The target is a Fur family transcriptional regulator from Dialister, possibly just one domain of it.

Target sequence: MYMTAQRKRLFQFFNDHPDASFSARDIQALLNRSEASAISLSAVYRNLASLAEAGLILKSAASDGQETLYRFVGADACRDELHMTCLSCGQTTHVDHATARALAQALEGNDEFQMNLGQTTIYGLCKKCREK

The site spans a helix carrying D26 and L30, a loop around S21, and strands and loops from L58 to R71, extending to H83 and G90. The binder is a nanobody, numbered sequentially like the target rather than by an antibody scheme.

Starting binder: QVQLVESGGGLVQAGGSLRLSCVVSGSTLSNYNVGWYRQAPGKQRELVAAILANDNTLYVDSVKGRFTISKDNAKKTVYLQMNSLKPEDTADYFCNLRNVHPPFYSVWGQGTQVTVSS

Backbone model:
Amino acid sequence: MYMTAQRKRLFQFFNDHPDASFSARDIQALLNRSEASAISLSAVYRNLASLAEAGLILKSAASDGQETLYRFVGADACRDELHMTCLSCGQTTHVDHATARALAQALEGNDEFQMNLGQTTIYGLCKKCREK
Amino acid sequence: QVQLVESGGGLVQAGGSLRLSCVVSGSTLSNYNVGWYRQAPGKQRELVAAILANDNTLYVDSVKGRFTISKDNAKKTVYLQMNSLKPEDTADYFCNLRNVHPPFYSVWGQGTQVTVSS
Repeated sequence: MYMTAQRKRLFQFFNDHPDASFSARDIQALLNRSEASAISLSAVYRNLASLAEAGLILKSAASDGQETLYRFVGADACRDELHMTCLSCGQTTHVDHATARALAQALEGNDEFQMNLGQTTIYGLCKKCREK
Repeated sequence: QVQLVESGGGLVQAGGSLRLSCVVSGSTLSNYNVGWYRQAPGKQRELVAAILANDNTLYVDSVKGRFTISKDNAKKTVYLQMNSLKPEDTADYFCNLRNVHPPFYSVWGQGTQVTVSS
């Protein structure tokens, strides 16, 4: 995929905020208004579509049904990994692949349920926060 | 269910200050982006400021240096301190909480009105 200056600017925005999600309007608002080189909303959508097609960002509908949200994929394809998030400190890590596979296999075998690893987050307490 | 309740709006003269609060129930603040948005009559709802899951803050240029977003995890409350208010800041202000990993969960509050008189 060819990276125009504008597309590089959008990609850098995601790279700077890897643990965040944004709507196209959020991105336009955050990139515009401080510079003469404003980006139109239609250009934002086109560049987001290109980055998503290339697998560099992830897009999905929000639970409210009204917005599409976007996030950075990074070197790891986060959509293919099971995540753990600490409810106390907010730290997010991924479950090692063997453990995630064992859990997915147990659910399929015991409950006839296919787990969506990339869209599942396990909430709990990390070791530090449990000891407080 | 996660619910967000905004408060702290009101009528204030230009140059004045207000502090908005967004109390979150049914969830912690950790792991979420929390943002303040505003909507003036006849306009689209737009981002004002956000505090990200990693505690980084983002501001649109029109409010930089005047508004400060912050949070208190123990009280499950996100604040927007608005200083040097201008008539252009007049709007309904909404709090939004979003997770950062699909499937995306997004919740809006009911809004609180801010009116800045000249």

Every structure here, and every gain or loss, is a computational estimate rather than a measurement. Substitutions are always in the binder, and each mutant is built on and compared with the best design so far, the incumbent.

Problem: Is the L52K, H101D, P102D, Y105Q mutant a predicted upgrade or downgrade for binding?

Solution: A large downgrade. No reliable pose emerges. L52 in CDR2 had rested on target H17 and A20, while CDR3's H101 and P102 lay against target H83 and L58; Y105 only grazed target S63. Charges may suit those packing spots poorly.

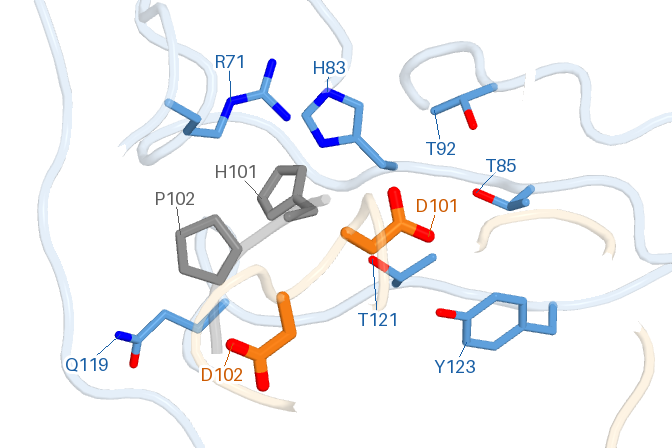
H101D and P102D overlaid on the earlier pose near target R71, H83 and Y123, with old side chains gray, new ones orange and target residues blue. Here and below, any dashes link polar atoms that lie close in one sampled model; a bond that most other predictions lack is treated as absent in the text.

Problem: Are L52Y and S106W predicted to make the nanobody bind better?

Solution: No, far worse, with no dependable pose. Both introduce bulky rings, which might crowd target H17 and A20 or disturb the hydrogen bond from S106's backbone, in CDR3, to target S63.

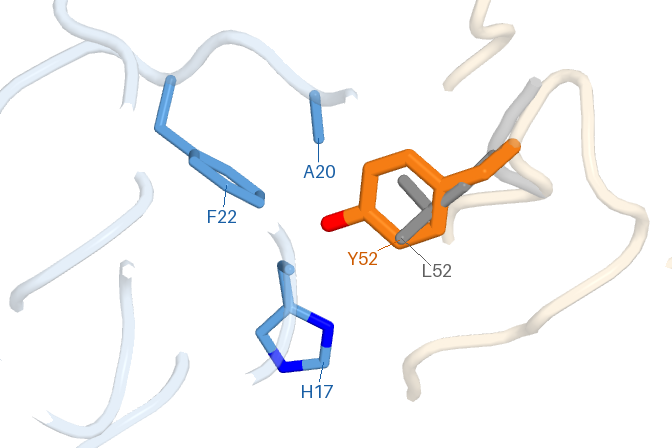
L52Y overlaid on the earlier pose beside target H17, A20 and F22.

Problem: Any predicted binding benefit from L52M and R98Q?

Solution: None; they are a serious liability, and the pose becomes uncertain. Methionine keeps position 52 hydrophobic, but neutral glutamine cannot replace the salt bridges from CDR3's R98 to target D26 and E67, a plausible cause.

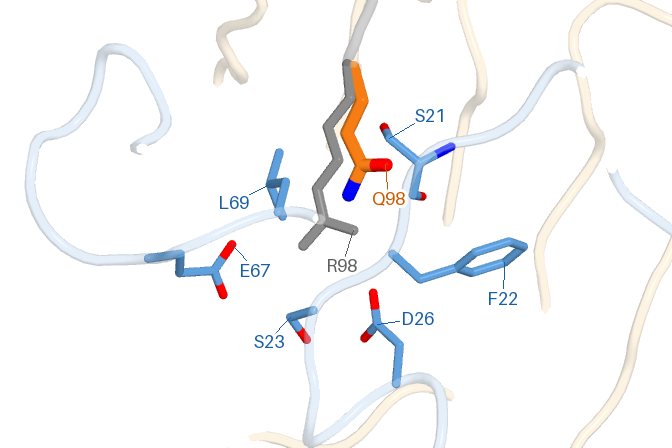
R98Q overlaid on the earlier pose near target D26, E67 and L69.

Problem: Does the N99L, F104I mutant model as an upgrade or a downgrade?

Solution: An upgrade, and the new incumbent. In CDR3, L99 keeps the backbone hydrogen bond to target S21 and adds packing on G90. I104 gives up phenylalanine's contacts with target A62 and R71, but its backbone gains bonds to S60 and A61. Either substitution could be responsible.

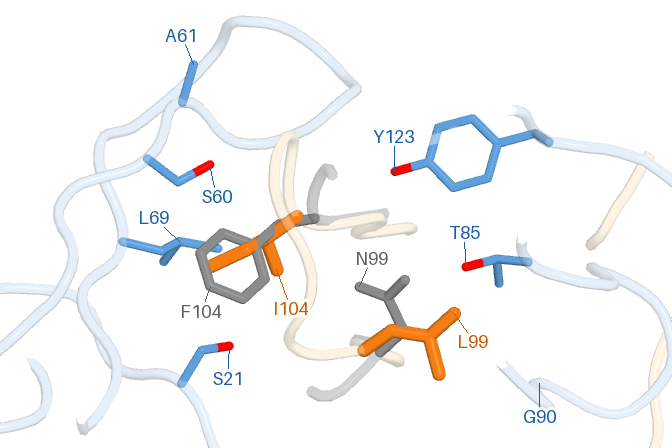
F104I and N99L among target S21, S60, A61 and G90, with the old binder overlaid on the new pose.

Problem: Should L99S, H101G, P103G and I104F be expected to improve binding?

Solution: Yes, predicted binding goes up, and this mutant becomes the incumbent. The pose shifts. G101 trades packing on target H83 and T92 for backbone bonds to D19 and R71. The restored F104 spreads over target S21, L58, S60, L69, Y70 and R71. S99 loses its bond to target S21, and G103 gives up proline's contacts with target T120, T121 and Y123.

Meanwhile, binder Q1 and V2 replace S27 and T28 against target S88. The glycines may let CDR3 settle into a better shape, though no substitution is tested alone.

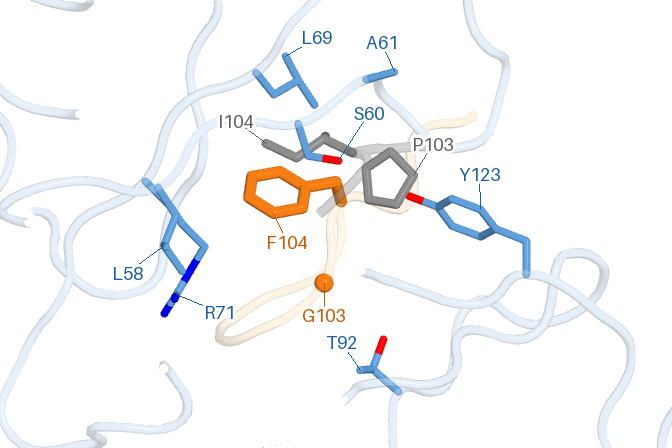
I104F and P103G with target L58, L69, R71 and Y123.

Problem: Do G101A, G103A, F104L and S106F bring any computed benefit?

Solution: None; they do great harm and leave no trustworthy pose. Alanines restrict the backbone where glycines allowed freedom, leucine offers the target less surface than F104, and F106 adds bulk near target S63. Any of these might contribute.

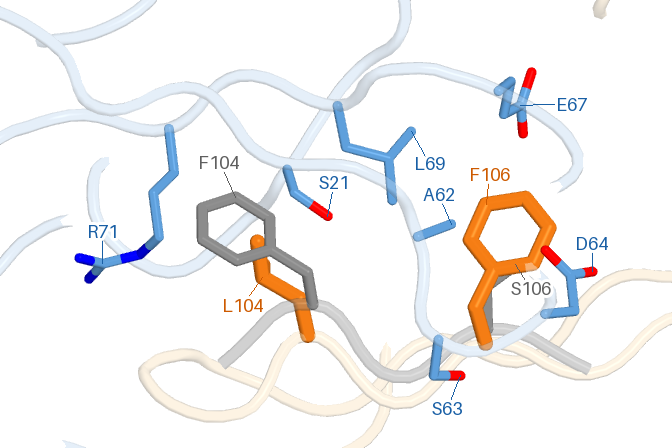
F104L and S106F overlaid on the earlier pose near target S63, L69 and R71.

Problem: Upgrade or downgrade: what is predicted for S99Q, P102T, F104L and Y105R?

Solution: A steep downgrade. Q99 gains hydrogen bonds to target G90 and T92, and T102 reaches R71, but L104 retains only S60 of the ring's packing partners. Y105 had covered target T85, L87, C89 and G90 and bonded to the S88 backbone; arginine hardly makes contact. The new polar contacts apparently cannot repay the lost packing.

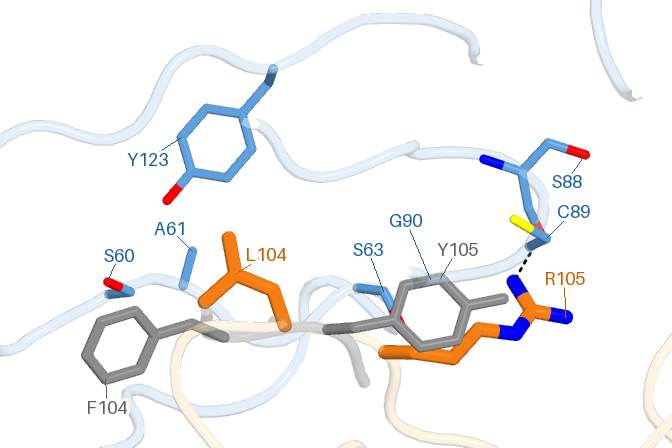
F104L and Y105R with target S60, S63, S88 and C89.

Problem: Does the N33G, L52T, D55G, Y105L mutant bind better in the model?

Solution: No, much worse. T52 gains a hydrogen bond to target D19, while G33 in CDR1 and G55 in CDR2 replace residues with little or no contact. L105 loses tyrosine's packing and its bond to target S88, suggesting again that this patch suits a ring with a hydroxyl.

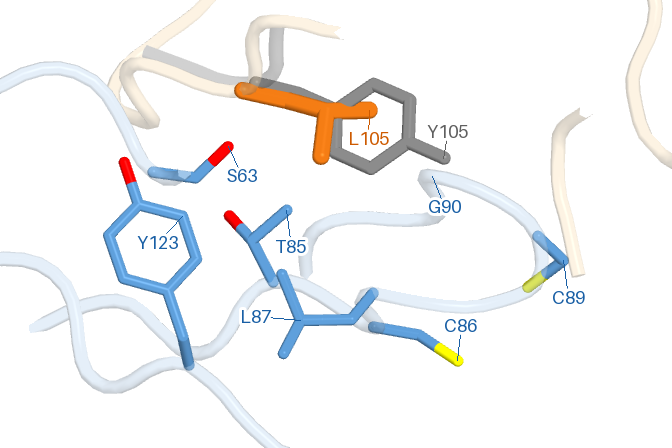
Y105L with target T85, L87, C89 and G90.

Problem: Is any benefit expected from R98F, G101S, G103N and F104M?

Solution: None; the predicted penalty is heavy, and no convincing pose remains. F98 cannot form salt bridges with target D26 and E67, but both glycines and the ring at 104 go too, so the cause is unresolved.

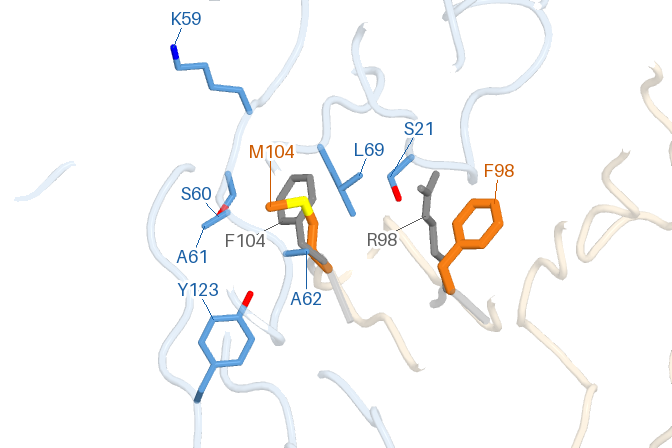
F104M and R98F overlaid on the earlier pose near target S21, S60 and L69.

Problem: Are S99F and F104E a modelled upgrade or downgrade?

Solution: A major downgrade. F99 merely brushes target R79. E104 forms a salt bridge with target R71 and a hydrogen bond to S21, yet loses L58 and Y70, and binder Q1 and V2 let go of target S88. Broad packing seems worth more here than charge pairing.

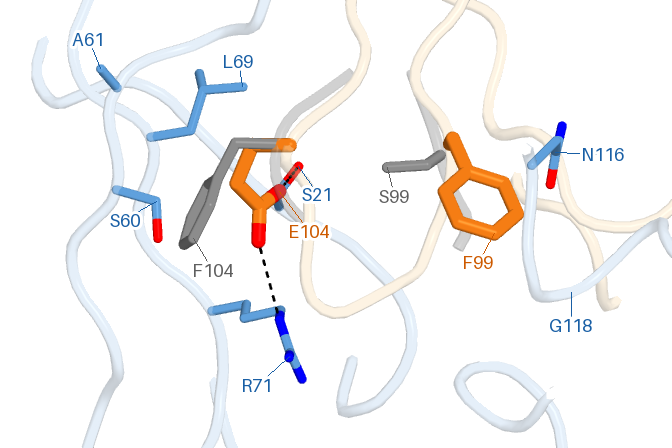
F104E and S99F near target S21, L69 and R71, with the old binder overlaid on the new pose.

Problem: Do G103P and F104M raise predicted binding?

Solution: No, it falls sharply. M104 keeps all of phenylalanine's partners, and P103 makes no lasting contact. However, G101 loses its bonds to target D19 and R71, and Y105 its bond to S88, hinting that rigid proline reshapes the loop.

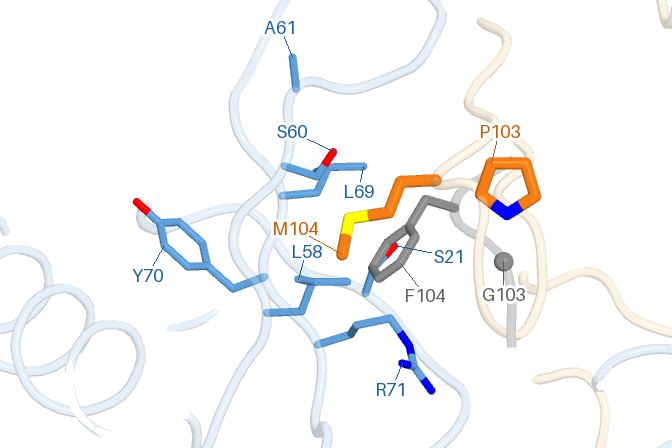
F104M and G103P with target L58, L69, Y70 and R71.

Problem: Any modelled benefit from Y32F and G103P?

Solution: None; the pair is a severe liability, with no credible pose. Y32F removes the CDR1 hydroxyl that bonded to the backbone of target C89, while proline may again constrain CDR3.

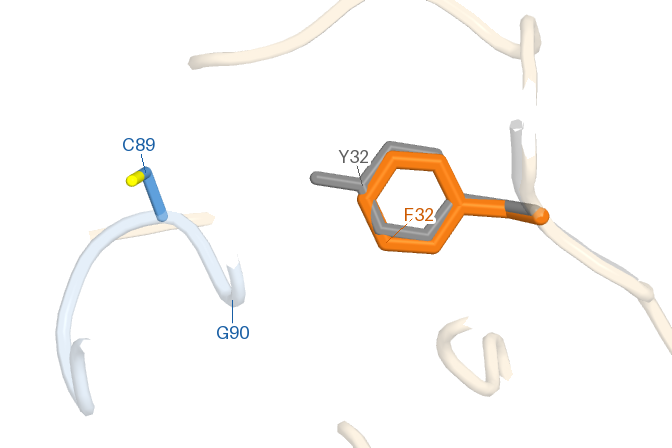
Y32F overlaid on the earlier pose beside target C89 and G90.

Problem: Does the prediction make P102K with G103Y an upgrade or a downgrade?

Solution: A downgrade. The pose shifts: K102 leaves target H83 for L58, R71, D80 and H97, and Y103 reaches target R101, A104 and L117. Binder Q1 and V2 lose their hold on target S88 and C89, which the new contacts seemingly fail to offset.

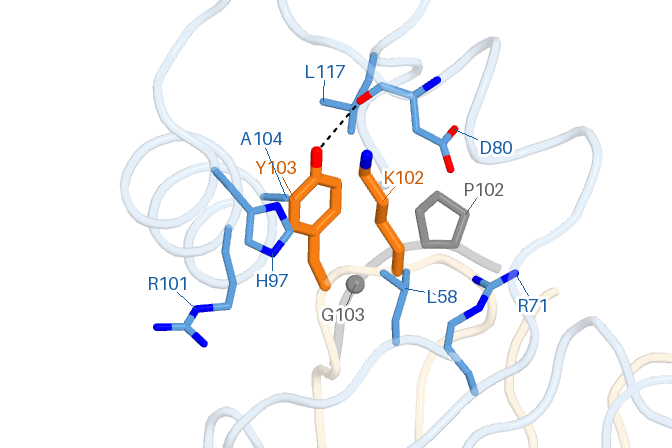
P102K and G103Y near target D80, H97, R101 and L117, with the old binder overlaid on the new pose.

Problem: Is binding predicted to improve with Y32R, L52T, S99T and S106L?

Solution: No, it is far worse, and the binder cannot be placed reliably. Y32 had bonded to target C89 and S106 to target S63, whereas L52 and S99 made only glancing contact. Nothing singles out one cause.

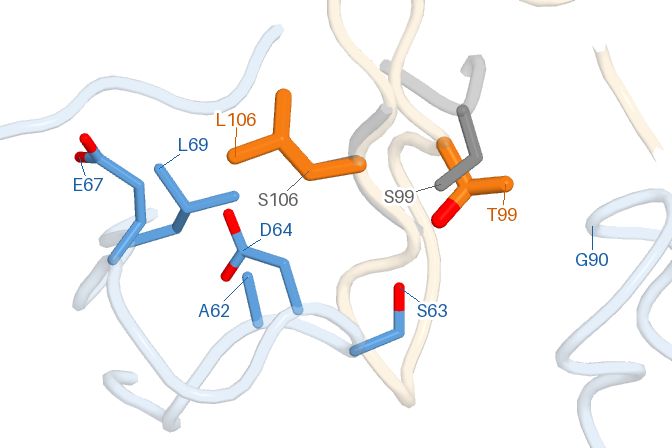
S106L and S99T with target S63, D64, E67 and G90.

Problem: Do D55G and G103P offer any predicted benefit?

Solution: None; they cost a great deal. Neither new residue holds a steady contact, but Y32 and R98 lose their bonds to the backbones of target C89 and S21. Proline is the likelier culprit, since every mutant that replaces G103 fares worse, though always alongside other substitutions.

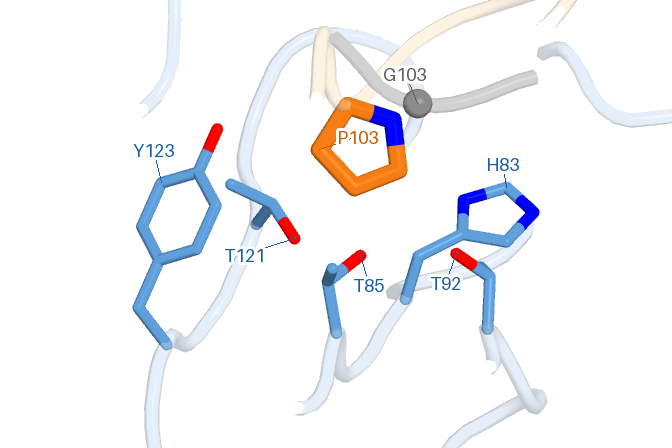
G103P with target H83, T85, T92 and Y123.

The best design overall is the remaining incumbent, which differs from the start by N99S, H101G and P103G. It is predicted to bind far better than the start, with a confidently modelled interface.

Final binder: QVQLVESGGGLVQAGGSLRLSCVVSGSTLSNYNVGWYRQAPGKQRELVAAILANDNTLYVDSVKGRFTISKDNAKKTVYLQMNSLKPEDTADYFCNLRSVGPGFYSVWGQGTQVTVSS

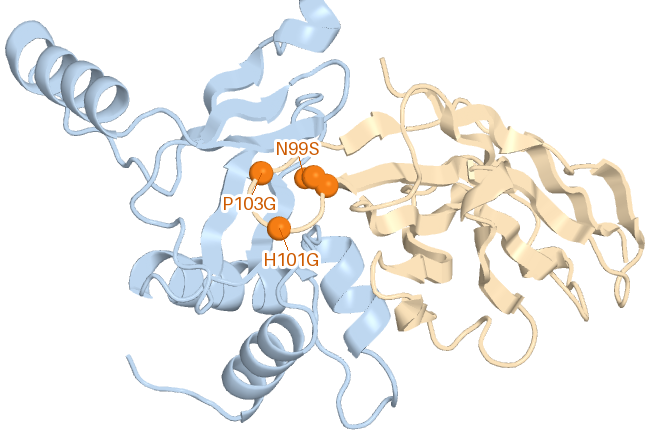
The final complex, with the target pale blue, the binder pale orange and side chains that differ from the start as orange spheres.

What, then, does this target want? The predictions favor a positive binder residue at 98, facing target D26 and E67, and a broad hydrophobic side chain at 104, such as phenylalanine, over target L58, L69 and R71. They favor tyrosines at 105 and 32 for bonding to the backbone of target S88 and C89, and a flexible CDR3 with glycines at 101 and 103 around P102. Binder Y37, L47 and L58 also hold the target helix at D26 and L30, though none is varied.

The predictions discourage proline or bulk at 103, charge at 104, large side chains at 106, and trading broad packing for scattered polar contacts. Because every mutant combines substitutions, each single-position preference remains an inference.